# A Nanobody Interface on the Helical Face of an Asp23/Gls24 Family Protein

## The covered surface and the starting nanobody

The surface covered by this nanobody is mostly helical and largely greasy, with a few charged and polar residues among the hydrophobic ones. It belongs to an Asp23/Gls24 family envelope stress response protein from Intrasporangiaceae, and the sequence shown may be one domain of it. Structures and outcomes here are computed: they record how a prediction model sees each interface, not what a laboratory has measured.

Target sequence: MFPSAGSDSADTLVVREWVLVGQLREVVVGIAGVTPTQIVVGLDANQCVSARVHITATYGAVLADAAGTVRDAVGATLVDLLGSDALPEDGVPVDVVIDDITP

Starting nanobody sequence: EVQLQESGGGLVQAGGSLRLSCAASGSTFSKKLVGWYRQAPGKQREVVAVITSRGRPIYVDSVKGRFTISRDNAKNTVYLQMNSLKPEDTAVYYCNVLDLLLDDDGEWGKGTLVTVSS

Modelled complex:
């Protein structure tokens, strides 16, 4: 289901979430051995953006530093989506949380 | 302030194609996302496609594979190439800037009417 846009702040929020979370989910789904379970993108009082990505990962993916791979891919995608003016110079803070490890 | 004008709509048979244009005046798109939206009679306006400042296209499922959004920043213009048109694509089409961080969207234009006959 796709949001309606242009009527008020709630419609804009839904379109923003569709763009941000949807694109991040697609990127994470493309990484071997991980499954995204939840993605949250936040904006702090200084308009600094951050993300938290919850994943399920296979044991082999954990050993191969899948969390680092997810962090880097999500960060790069956020730079592409938001542009450089909205981002801190050392990149977007991305926390990766492994909720479950599977064989 | 960005002023946007839609053009390129018209009457087309099902299976046909149209190319919509969204031209900006007054200033550049300010490195913002630009979206194409549509509003069918009696329905709420809905997003169709978005293009990022760096050219990444994003589509709703109902138009994937049929529509192509593109931008030419030198011309301050965003395009929507619509192929394999269906009667359910009939709507007034609008473009607007989208700011993912701030609630500072541009003003809505008059749109361009696309009518797809069966």
């Amino acid at each position: 289901m796709f949001p309606s846009a242009g009527s008020d702040s709630a419609d804009t929020l839904v379109v923003r979430e569709w763009v941000l979370v949807g694109q991040l989910r697609e990127v994470v789904v493309g990484i071997a051995g991980v499954t995204p379970t939840q993605i949250v993108v936040g904006l702090d009082a200084n308009q600094c953006v951050s993300a938290r990505v919850h994943i399920t990962a296979t044991y082999g993916a954990v050993l191969a530093d899948a969390a680092g791979t997810v962090r880097d891919a999500v960060g790069a995608t956020l730079v592409d989506l938001l542009g450089s003016d909205a981002l801190p110079e050392d990149g977007v803070p991305v926390d990766v949380v492994i909720d479950d490890i599977t064989p | 302030e960005v002023q946007l004008q839609e053009s390129g709509g018209g009457l087309v048979q099902a299976g046909g194609s149209l190319r919509l244009s969204c031209a900006a005046s007054g200033s550049t798109f300010s490195k913002k996302l630009v979206g194409w939206y549509r509003q069918a009679p009696g329905k709420q306006r809905e997003v169709v496609a978005v293009i990022t400042s760096r050219g990444r296209p994003i589509y709703v499922d109902s138009v994937k594979g049929r529509f192509t959004i593109s931008r030419d920043n030198a011309k301050n213009t965003v395009y929507l190439q619509m192929n394999s048109l269906k009667p359910e694509d009939t709507a007034v089409y609008y473009c607007n800037v989208l700011d993912l961080l701030l609630d500072d969207d541009g003003e809505w234009g008059k749109g361009t009417l696309v009518t797809v006959s069966s």

Residues are numbered sequentially along each chain. On the target, the helical residues Val15, Arg16, Trp18, Val19, Leu20 and Gln23 lie near a second helical group, Asp80, Leu81 and Leu82. In the starting model, binder framework residues Val47 and Val60 pack on Trp18. From CDR2, Val50 packs on Val19, Thr52 on Leu81, Arg54 on Asp80, and Ile58 on Trp18 and Gln23, while Arg56 forms a salt bridge with Asp80. From CDR3, Leu98 packs on Val15, Leu101 on Leu82, and Leu100 on Arg16, Val19, Leu20, Leu81 and Leu82.

Each variant below is built on the parent sequence, meaning the best design up to that point.

## CDR1 and CDR2 beside Asp80 and Gln23

The first variant combines L33H in CDR1 with R56W in CDR2. Leu33 only grazes target Val19 and Leu81, whereas Arg56 holds Asp80 through a salt bridge. In the L33H/R56W variant, the binder's predicted hold on the target is unchanged, and the parent sequence stays. The pose shifts: the His33 side chain hydrogen-bonds to the backbone of Leu81, and Trp56 packs on Gln23. Binder Arg54 now pairs with Asp80, which may offset the charge lost at position 56.

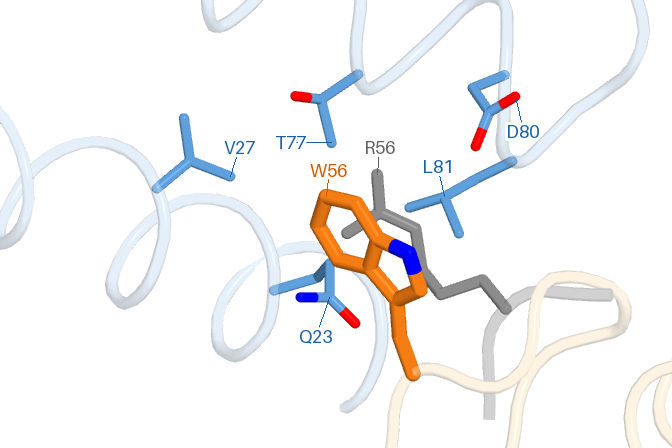
Close-up of R56W near target residues Gln23, Val27, Thr77, Asp80 and Leu81, with the old side chain in gray, the new one in orange and the target's residues in blue. Throughout, dashed lines are the polar contacts of just the one model drawn; the text goes by what most predictions agree on, which may be fewer bonds.

The next variant carries R54S and I58M, both in CDR2. Arg54 packs on target Asp80, and Ile58 on Trp18 and Gln23. As a variant of the parent sequence, R54S/I58M is predicted to be a stronger binder of the target, and it becomes the new parent. Met58 reaches Val19 and Gly22 as well as Trp18 and Gln23, while Ser54 merely grazes Asp80 and the Arg56 salt bridge is lost. Methionine's long, flexible side chain plausibly suits this surface, though the two mutations are not separated.

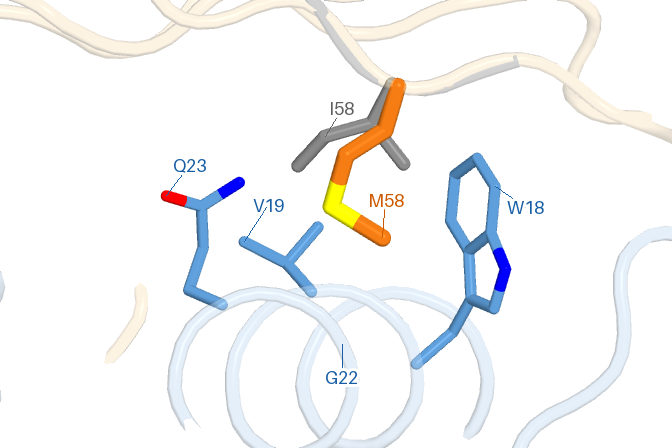
Close-up of I58M near target residues Trp18, Val19, Gly22 and Gln23, with the old binder laid onto the new pose.

## Position 56 and the CDR3 loop

L102F and D105S both alter CDR3. Leu102 makes a backbone hydrogen bond to target Arg16, and Asp105 lightly touches Thr12. Relative to the parent sequence, the pair is predicted to make the interaction neither stronger nor weaker, so the parent remains. Phe102 packs on Gln47 in place of the backbone bond, and Ser105 still only brushes Thr12. The gain and the loss at position 102 may roughly cancel.

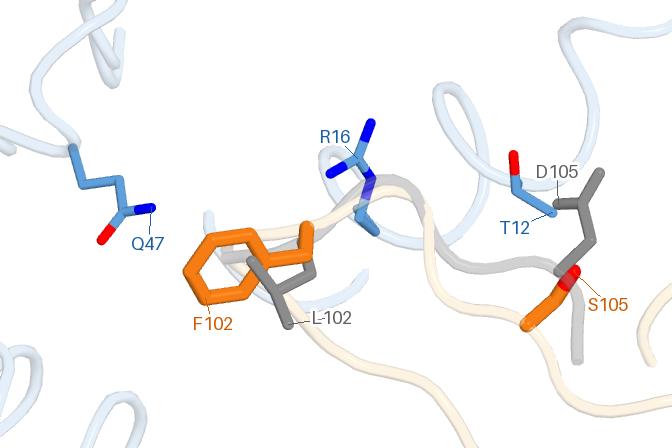
Close-up of L102F and D105S near target residues Thr12, Arg16 and Gln47.

R56Y is then joined with L100I. In the current parent, Arg56 hydrogen-bonds to and packs on target Gln23, while Leu100 packs on Arg16, Val19, Leu20, Leu81 and Leu82. Incorporating both mutations is expected to reduce affinity, and the parent is kept. Tyr56 packs on Gln23 and Glu26 and hydrogen-bonds to Glu26. Ile100 gains a backbone hydrogen bond to Arg16 but no longer packs on Val19 or Leu81, and Met58 loses Gln23. The reduced hydrophobic contact is a likely contributor, but R56Y could matter too.

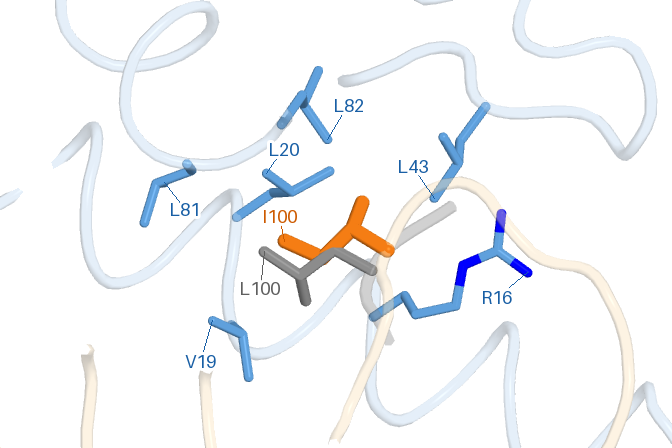
Close-up of L100I near target residues Arg16, Val19, Leu20, Leu43, Leu81 and Leu82.

R56Q accompanies L101F in the following variant. Arg56 has the same contacts with target Gln23, and Leu101 packs on Leu82. The binder bearing both mutations is predicted to stick to the target worse than the parent sequence, which stays in place. Gln56 barely reaches Gln23. Phe101 packs on Leu43, Gln47, Val49, Leu82 and Ala86 and adds a backbone hydrogen bond to Arg16. That wider contact does not explain the decline; the loss of Arg56's charge and reach may.

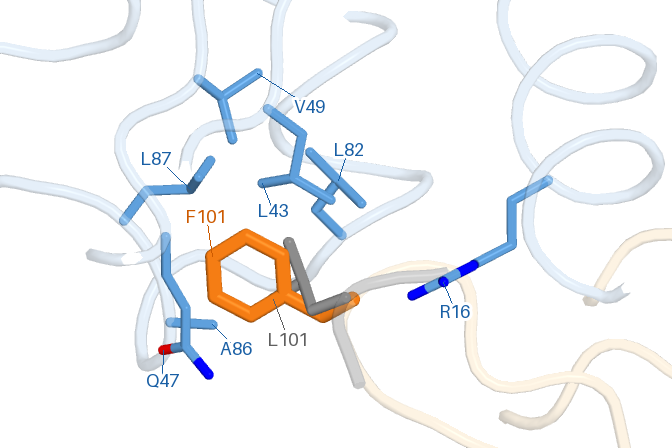
Close-up of L101F near target residues Arg16, Leu43, Gln47, Val49, Leu82, Ala86 and Leu87.

D99E and L100N change neighboring CDR3 residues. Asp99 lightly touches target Arg16; Leu100 sits among Arg16, Val19, Leu20, Leu81 and Leu82. Predicted binding affinity following D99E/L100N turns out far lower, and the parent is retained. In a shifted pose, Glu99 has no lasting contact, Asn100 packs only on Leu82, and Leu98 comes away from Val15. New packing by Leu101 on Arg16, and by Leu102 on Arg16 and Leu82, does not make up for this. A polar asparagine is probably a poor replacement for leucine among greasy target residues.

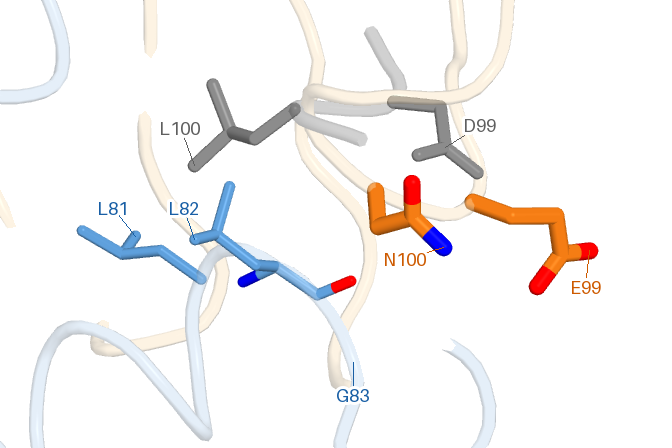
Close-up of L100N and D99E near target residues Leu81, Leu82 and Gly83, with the old binder laid onto the new pose.

R56K is paired with L102S. Arg56 both packs on and hydrogen-bonds to target Gln23, and Leu102 offers a backbone hydrogen bond to Arg16. In the R56K/L102S variant, the modelled hold on the target is unchanged, and the parent carries on. The pose moves, yet Lys56 still packs on Gln23 and Ser102 keeps the backbone bond. Lysine preserves the positive charge, which may help position 56 tolerate the swap.

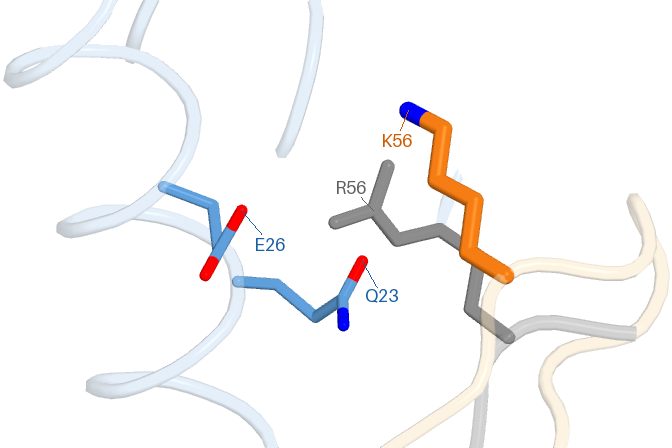
Close-up of R56K near target residues Gln23 and Glu26.

## Met58 and the CDR3 leucines

M58I and L98G come together next. Met58 packs on target Trp18, Val19, Gly22 and Gln23, and Leu98 on Val15. As a variant of the parent sequence, M58I/L98G is predicted to be a far weaker binder, and the parent stands. The model does not settle on a dependable placement, so there are no new contacts to interpret. Glycine removes the whole hydrophobic side chain at position 98, a plausible source of trouble, but the share due to M58I is unknown.

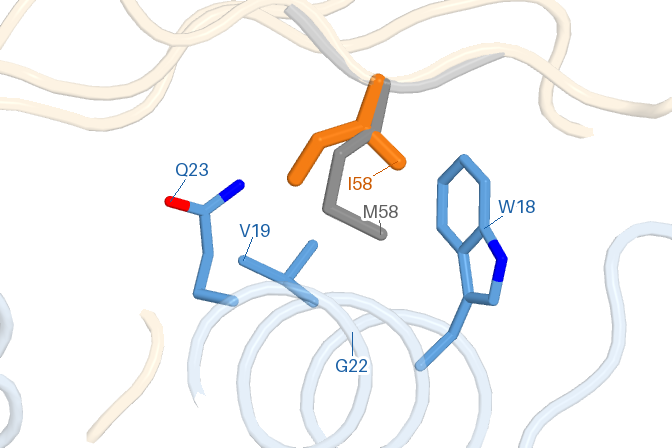
Close-up of M58I near target residues Trp18, Val19, Gly22 and Gln23, with the variant laid onto the earlier design's pose.

L98V and L101F both fall in CDR3. Leu98 packs on target Val15, and Leu101 on Leu82. Relative to the parent sequence, these mutations are predicted to make the interaction weaker, and the parent is unchanged. Val98 barely meets Val15, as might be expected from its shorter side chain. Phe101 again makes a backbone hydrogen bond to Arg16 and packs broadly, here on Leu43, Gln47, Leu82 and Ala86, without a net benefit.

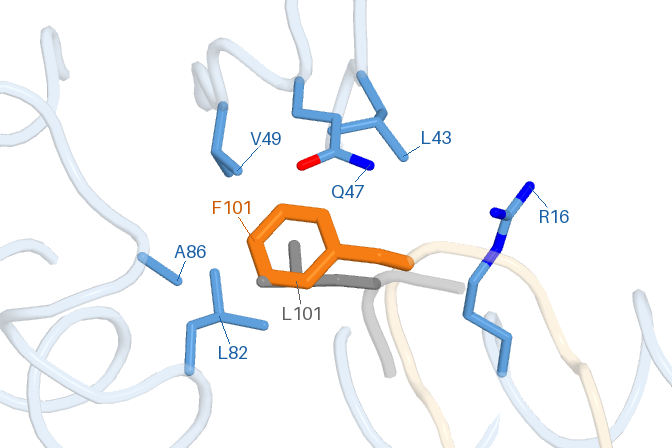
Close-up of L101F near target residues Arg16, Leu43, Gln47, Val49, Leu82 and Ala86.

M58I reappears, now with L100F. Met58 covers target Trp18, Val19, Gly22 and Gln23; Leu100 packs on Arg16, Val19, Leu20, Leu81 and Leu82. Incorporating the pair is expected to reduce affinity greatly, leaving the parent in place. Once more the binder cannot be placed reliably, so contacts offer no explanation. The bulk of phenylalanine at position 100 may be hard to accommodate, but this variant cannot separate it from M58I.

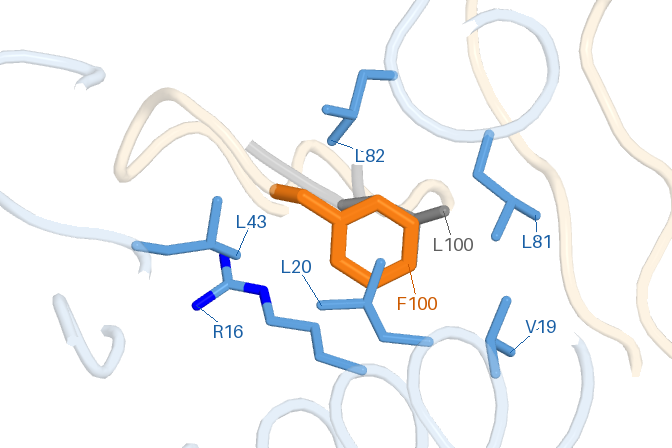
Close-up of L100F near target residues Arg16, Val19, Leu20, Leu43, Leu81 and Leu82.

L100V is tried alongside D105G. Leu100 has the same five target neighbors, and Asp105 just brushes Thr12. The binder bearing L100V/D105G is predicted to stick to the target worse than the parent sequence, which is kept. Val100 adds a backbone hydrogen bond to Arg16 and packs on Arg16, Leu20 and Leu82, but not on Val19 or Leu81; Gly105 has no steady contact. Valine's smaller side chain probably fills less of the greasy surface.

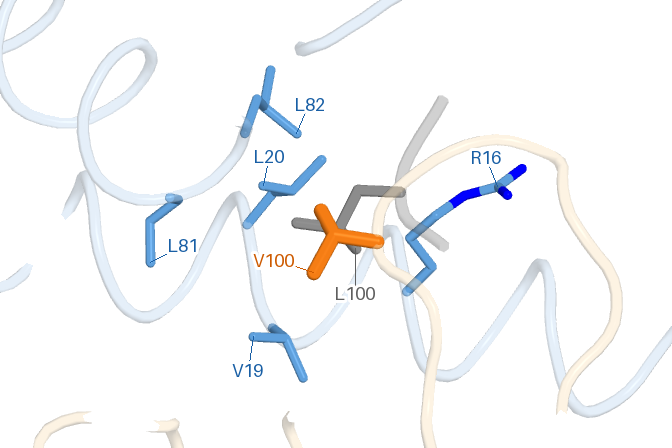
Close-up of L100V near target residues Arg16, Val19, Leu20, Leu81 and Leu82.

## The loop edges near Gln23, Asp80 and Thr12

L33D in CDR1 is combined with P57T in CDR2. Leu33 grazes target Val19 and Leu81, and Pro57 grazes Gln23. Predicted binding affinity following L33D/P57T turns out higher, and this variant becomes the parent. Asp33 has no steady target contact, but Thr57 makes a backbone hydrogen bond to Gln23. Arg56 also packs on Leu81 and regains its salt bridge with Asp80, while Leu100 loses Leu20. The renewed pairing of opposite charges may contribute; the separate effects of the mutations remain unknown.

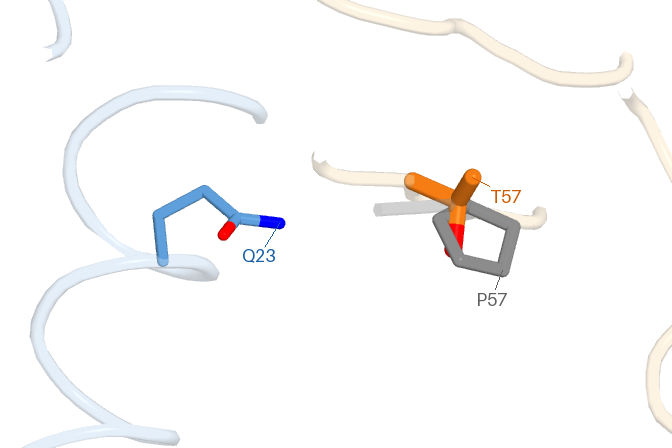
Close-up of P57T near target residue Gln23.

L100Y and L102E are introduced in CDR3. Leu100 now packs on target Arg16, Val19, Leu81 and Leu82, and Leu102 lightly touches Arg16 and Gln47. In the L100Y/L102E variant, the binder's predicted hold on the target is far weaker, and the parent is retained. Tyr100 packs on Arg16, Val19, Leu20 and Leu82, and both new residues form backbone hydrogen bonds to Arg16. Arg56 loses Leu81, but several small contacts appear elsewhere. The contacts alone do not account for so large a drop; added polarity at both positions may be involved.

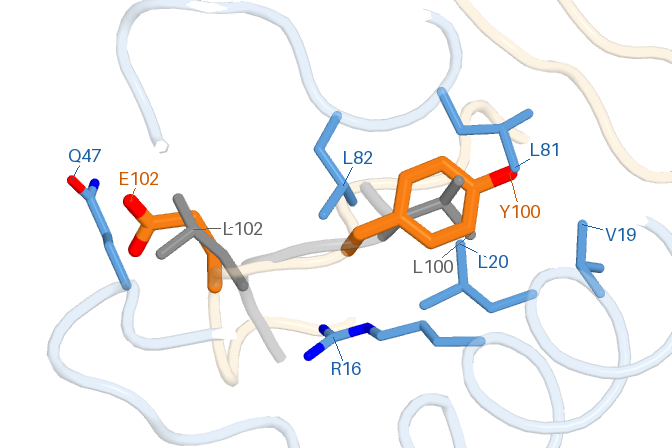
Close-up of L100Y and L102E near target residues Arg16, Val19, Leu20, Gln47, Leu81 and Leu82.

D103G and D105Q remove two acidic residues from CDR3. Asp103 brushes target Thr12 and Arg16, and Asp105 hydrogen-bonds to Thr12. As a variant of the parent sequence, D103G/D105Q is predicted to be a stronger binder, and it is carried forward. Gln105 keeps the hydrogen bond and also packs on Thr12, which its longer side chain may allow. Gly103 makes only light contact with Thr12, Leu13 and Arg16, and Leu98 loses its packing on Val15.

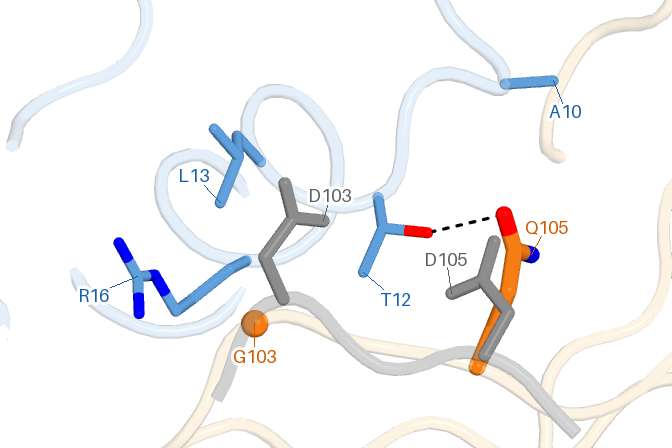
Close-up of D103G and D105Q near target residues Ala10, Thr12, Leu13 and Arg16.

S54K is next combined with G103I. Ser54 hydrogen-bonds to target Asp80, and Gly103 lightly touches Thr12, Leu13 and Arg16. Relative to the parent sequence, the two mutations are predicted to make the interaction weaker, so the parent remains. Lys54 packs on Asp80 and forms a salt bridge with it, while Ile103 only grazes Gln47. Leu98 regains Val15 and Leu100 regains Leu82, but Leu101 loses its backbone bond to Arg16 and Gln105 its bond to Thr12. Bulky Ile103 may disturb the loop.

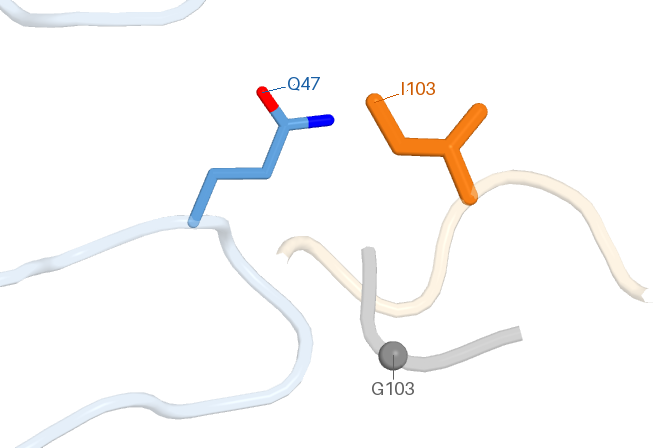
Close-up of G103I near target residue Gln47, with the old binder laid onto the new pose.

## The hydrophobic center

L100F and L101V alter adjacent leucines. Leu100 packs on target Arg16, Val19, Leu20 and Leu81; Leu101 packs on Gln47, Leu82 and Ala86 and makes a backbone hydrogen bond to Arg16. Incorporating both is expected to reduce affinity greatly, and the parent is kept. The pose shifts, leaving Phe100 with packing and a backbone hydrogen bond at Arg16 alone, and Val101 with a light touch on Asn46. Leu98 returns to Val15, but the lost hydrophobic packing probably outweighs it.

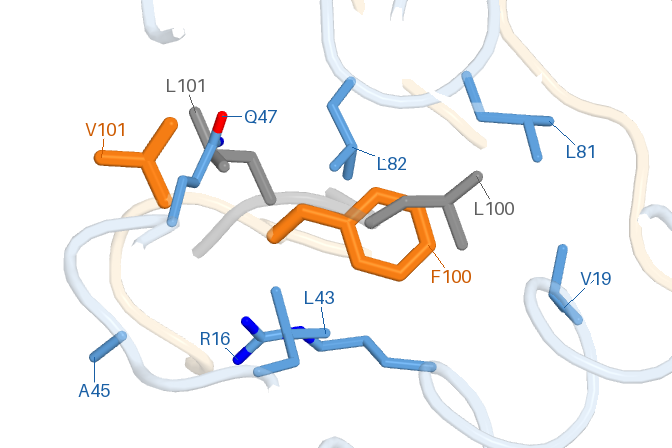
Close-up of L100F and L101V near target residues Arg16, Val19, Leu43, Ala45, Gln47, Leu81 and Leu82.

V50A in CDR2 accompanies L98Y in CDR3. Val50 packs on target Val19, while Leu98 lightly touches Thr12 and Val15. The binder bearing V50A/L98Y is predicted to stick to the target worse than the parent sequence, which stays. In a shifted pose, Ala50 barely meets Trp18 and Val19. Tyr98 packs on Val15 and Val19, and binder Tyr37 joins it at Val15. Alanine's small side chain may leave position 50 underfilled, though L98Y could also contribute.

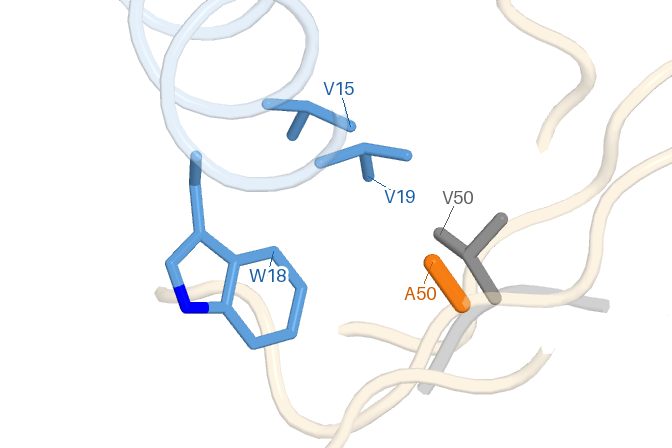
Close-up of V50A near target residues Val15, Trp18 and Val19.

S54Q and M58F return to CDR2. Ser54 hydrogen-bonds to target Asp80, and Met58 packs on Trp18, Val19, Gly22 and Gln23. Predicted binding affinity following S54Q/M58F turns out far lower, and the parent is retained. Gln54 packs on Asp80 and Gly83, and Phe58 on Trp18, Val19, Gln23 and Leu81. Meanwhile, Arg56 and Thr57 lose their contacts with Gln23, and Leu100 loses Leu81. The bulky aromatic ring may crowd its neighbors, although S54Q is not ruled out.

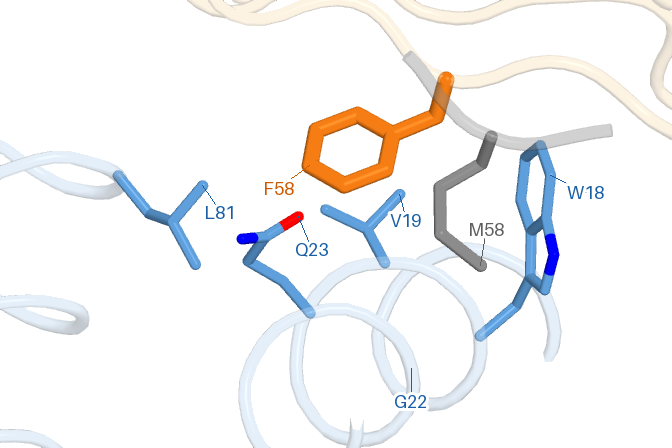
Close-up of M58F near target residues Trp18, Val19, Gly22, Gln23 and Leu81.

## The final interface and what this target wants

The best design overall is the D103G/D105Q variant, which also carries L33D, R54S, P57T and I58M. It is predicted to bind far more strongly than the starting nanobody, and its modelled interface is confident.

Final nanobody sequence: EVQLQESGGGLVQAGGSLRLSCAASGSTFSKKDVGWYRQAPGKQREVVAVITSSGRTMYVDSVKGRFTISRDNAKNTVYLQMNSLKPEDTAVYYCNVLDLLLGDQGEWGKGTLVTVSS

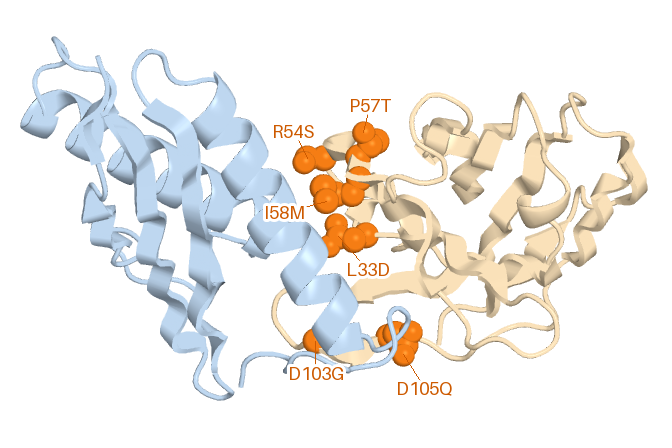
The whole final complex, with the target in pale blue, the binder in pale orange and the side chains that differ from the start as orange spheres.

The predictions favor a hydrophobic center with polar contacts around it. Binder position 100 carries much of that center: leucine is kept throughout, and every variant replacing it with isoleucine, valine, phenylalanine, tyrosine or asparagine is predicted to be weaker, always with a second mutation present. Leucine is also favored at position 101, where neither phenylalanine nor valine appears in an improved variant. Position 98 seems to prefer leucine, despite its modest final contact. Val50 suits Val19, and Val47 and Val60 pack on Trp18, although those two framework positions are untested.

At position 58, a long, flexible methionine is favored over bulky phenylalanine; isoleucine is less certain, since it always changes alongside something else. Position 56 benefits from a positive charge that can serve both Gln23 and Asp80. Lysine and tryptophan appear in variants of unchanged strength, so arginine is not strictly required. Nearby, Ser54 and Thr57 add hydrogen bonds to Asp80 and Gln23.

At the CDR3 edge, glutamine at position 105 and glycine at position 103 are favored as a pair. Position 102 looks tolerant of phenylalanine and serine, with glutamate doubtful. The changes to avoid are polar or poorly fitting replacements at position 100, loss of side-chain bulk at positions 50 and 98, and extra bulk at positions 58 and 103. Because every variant carries two mutations, these remain preferences rather than isolated effects. A larger contact area or a new salt bridge does not by itself predict a stronger binder here.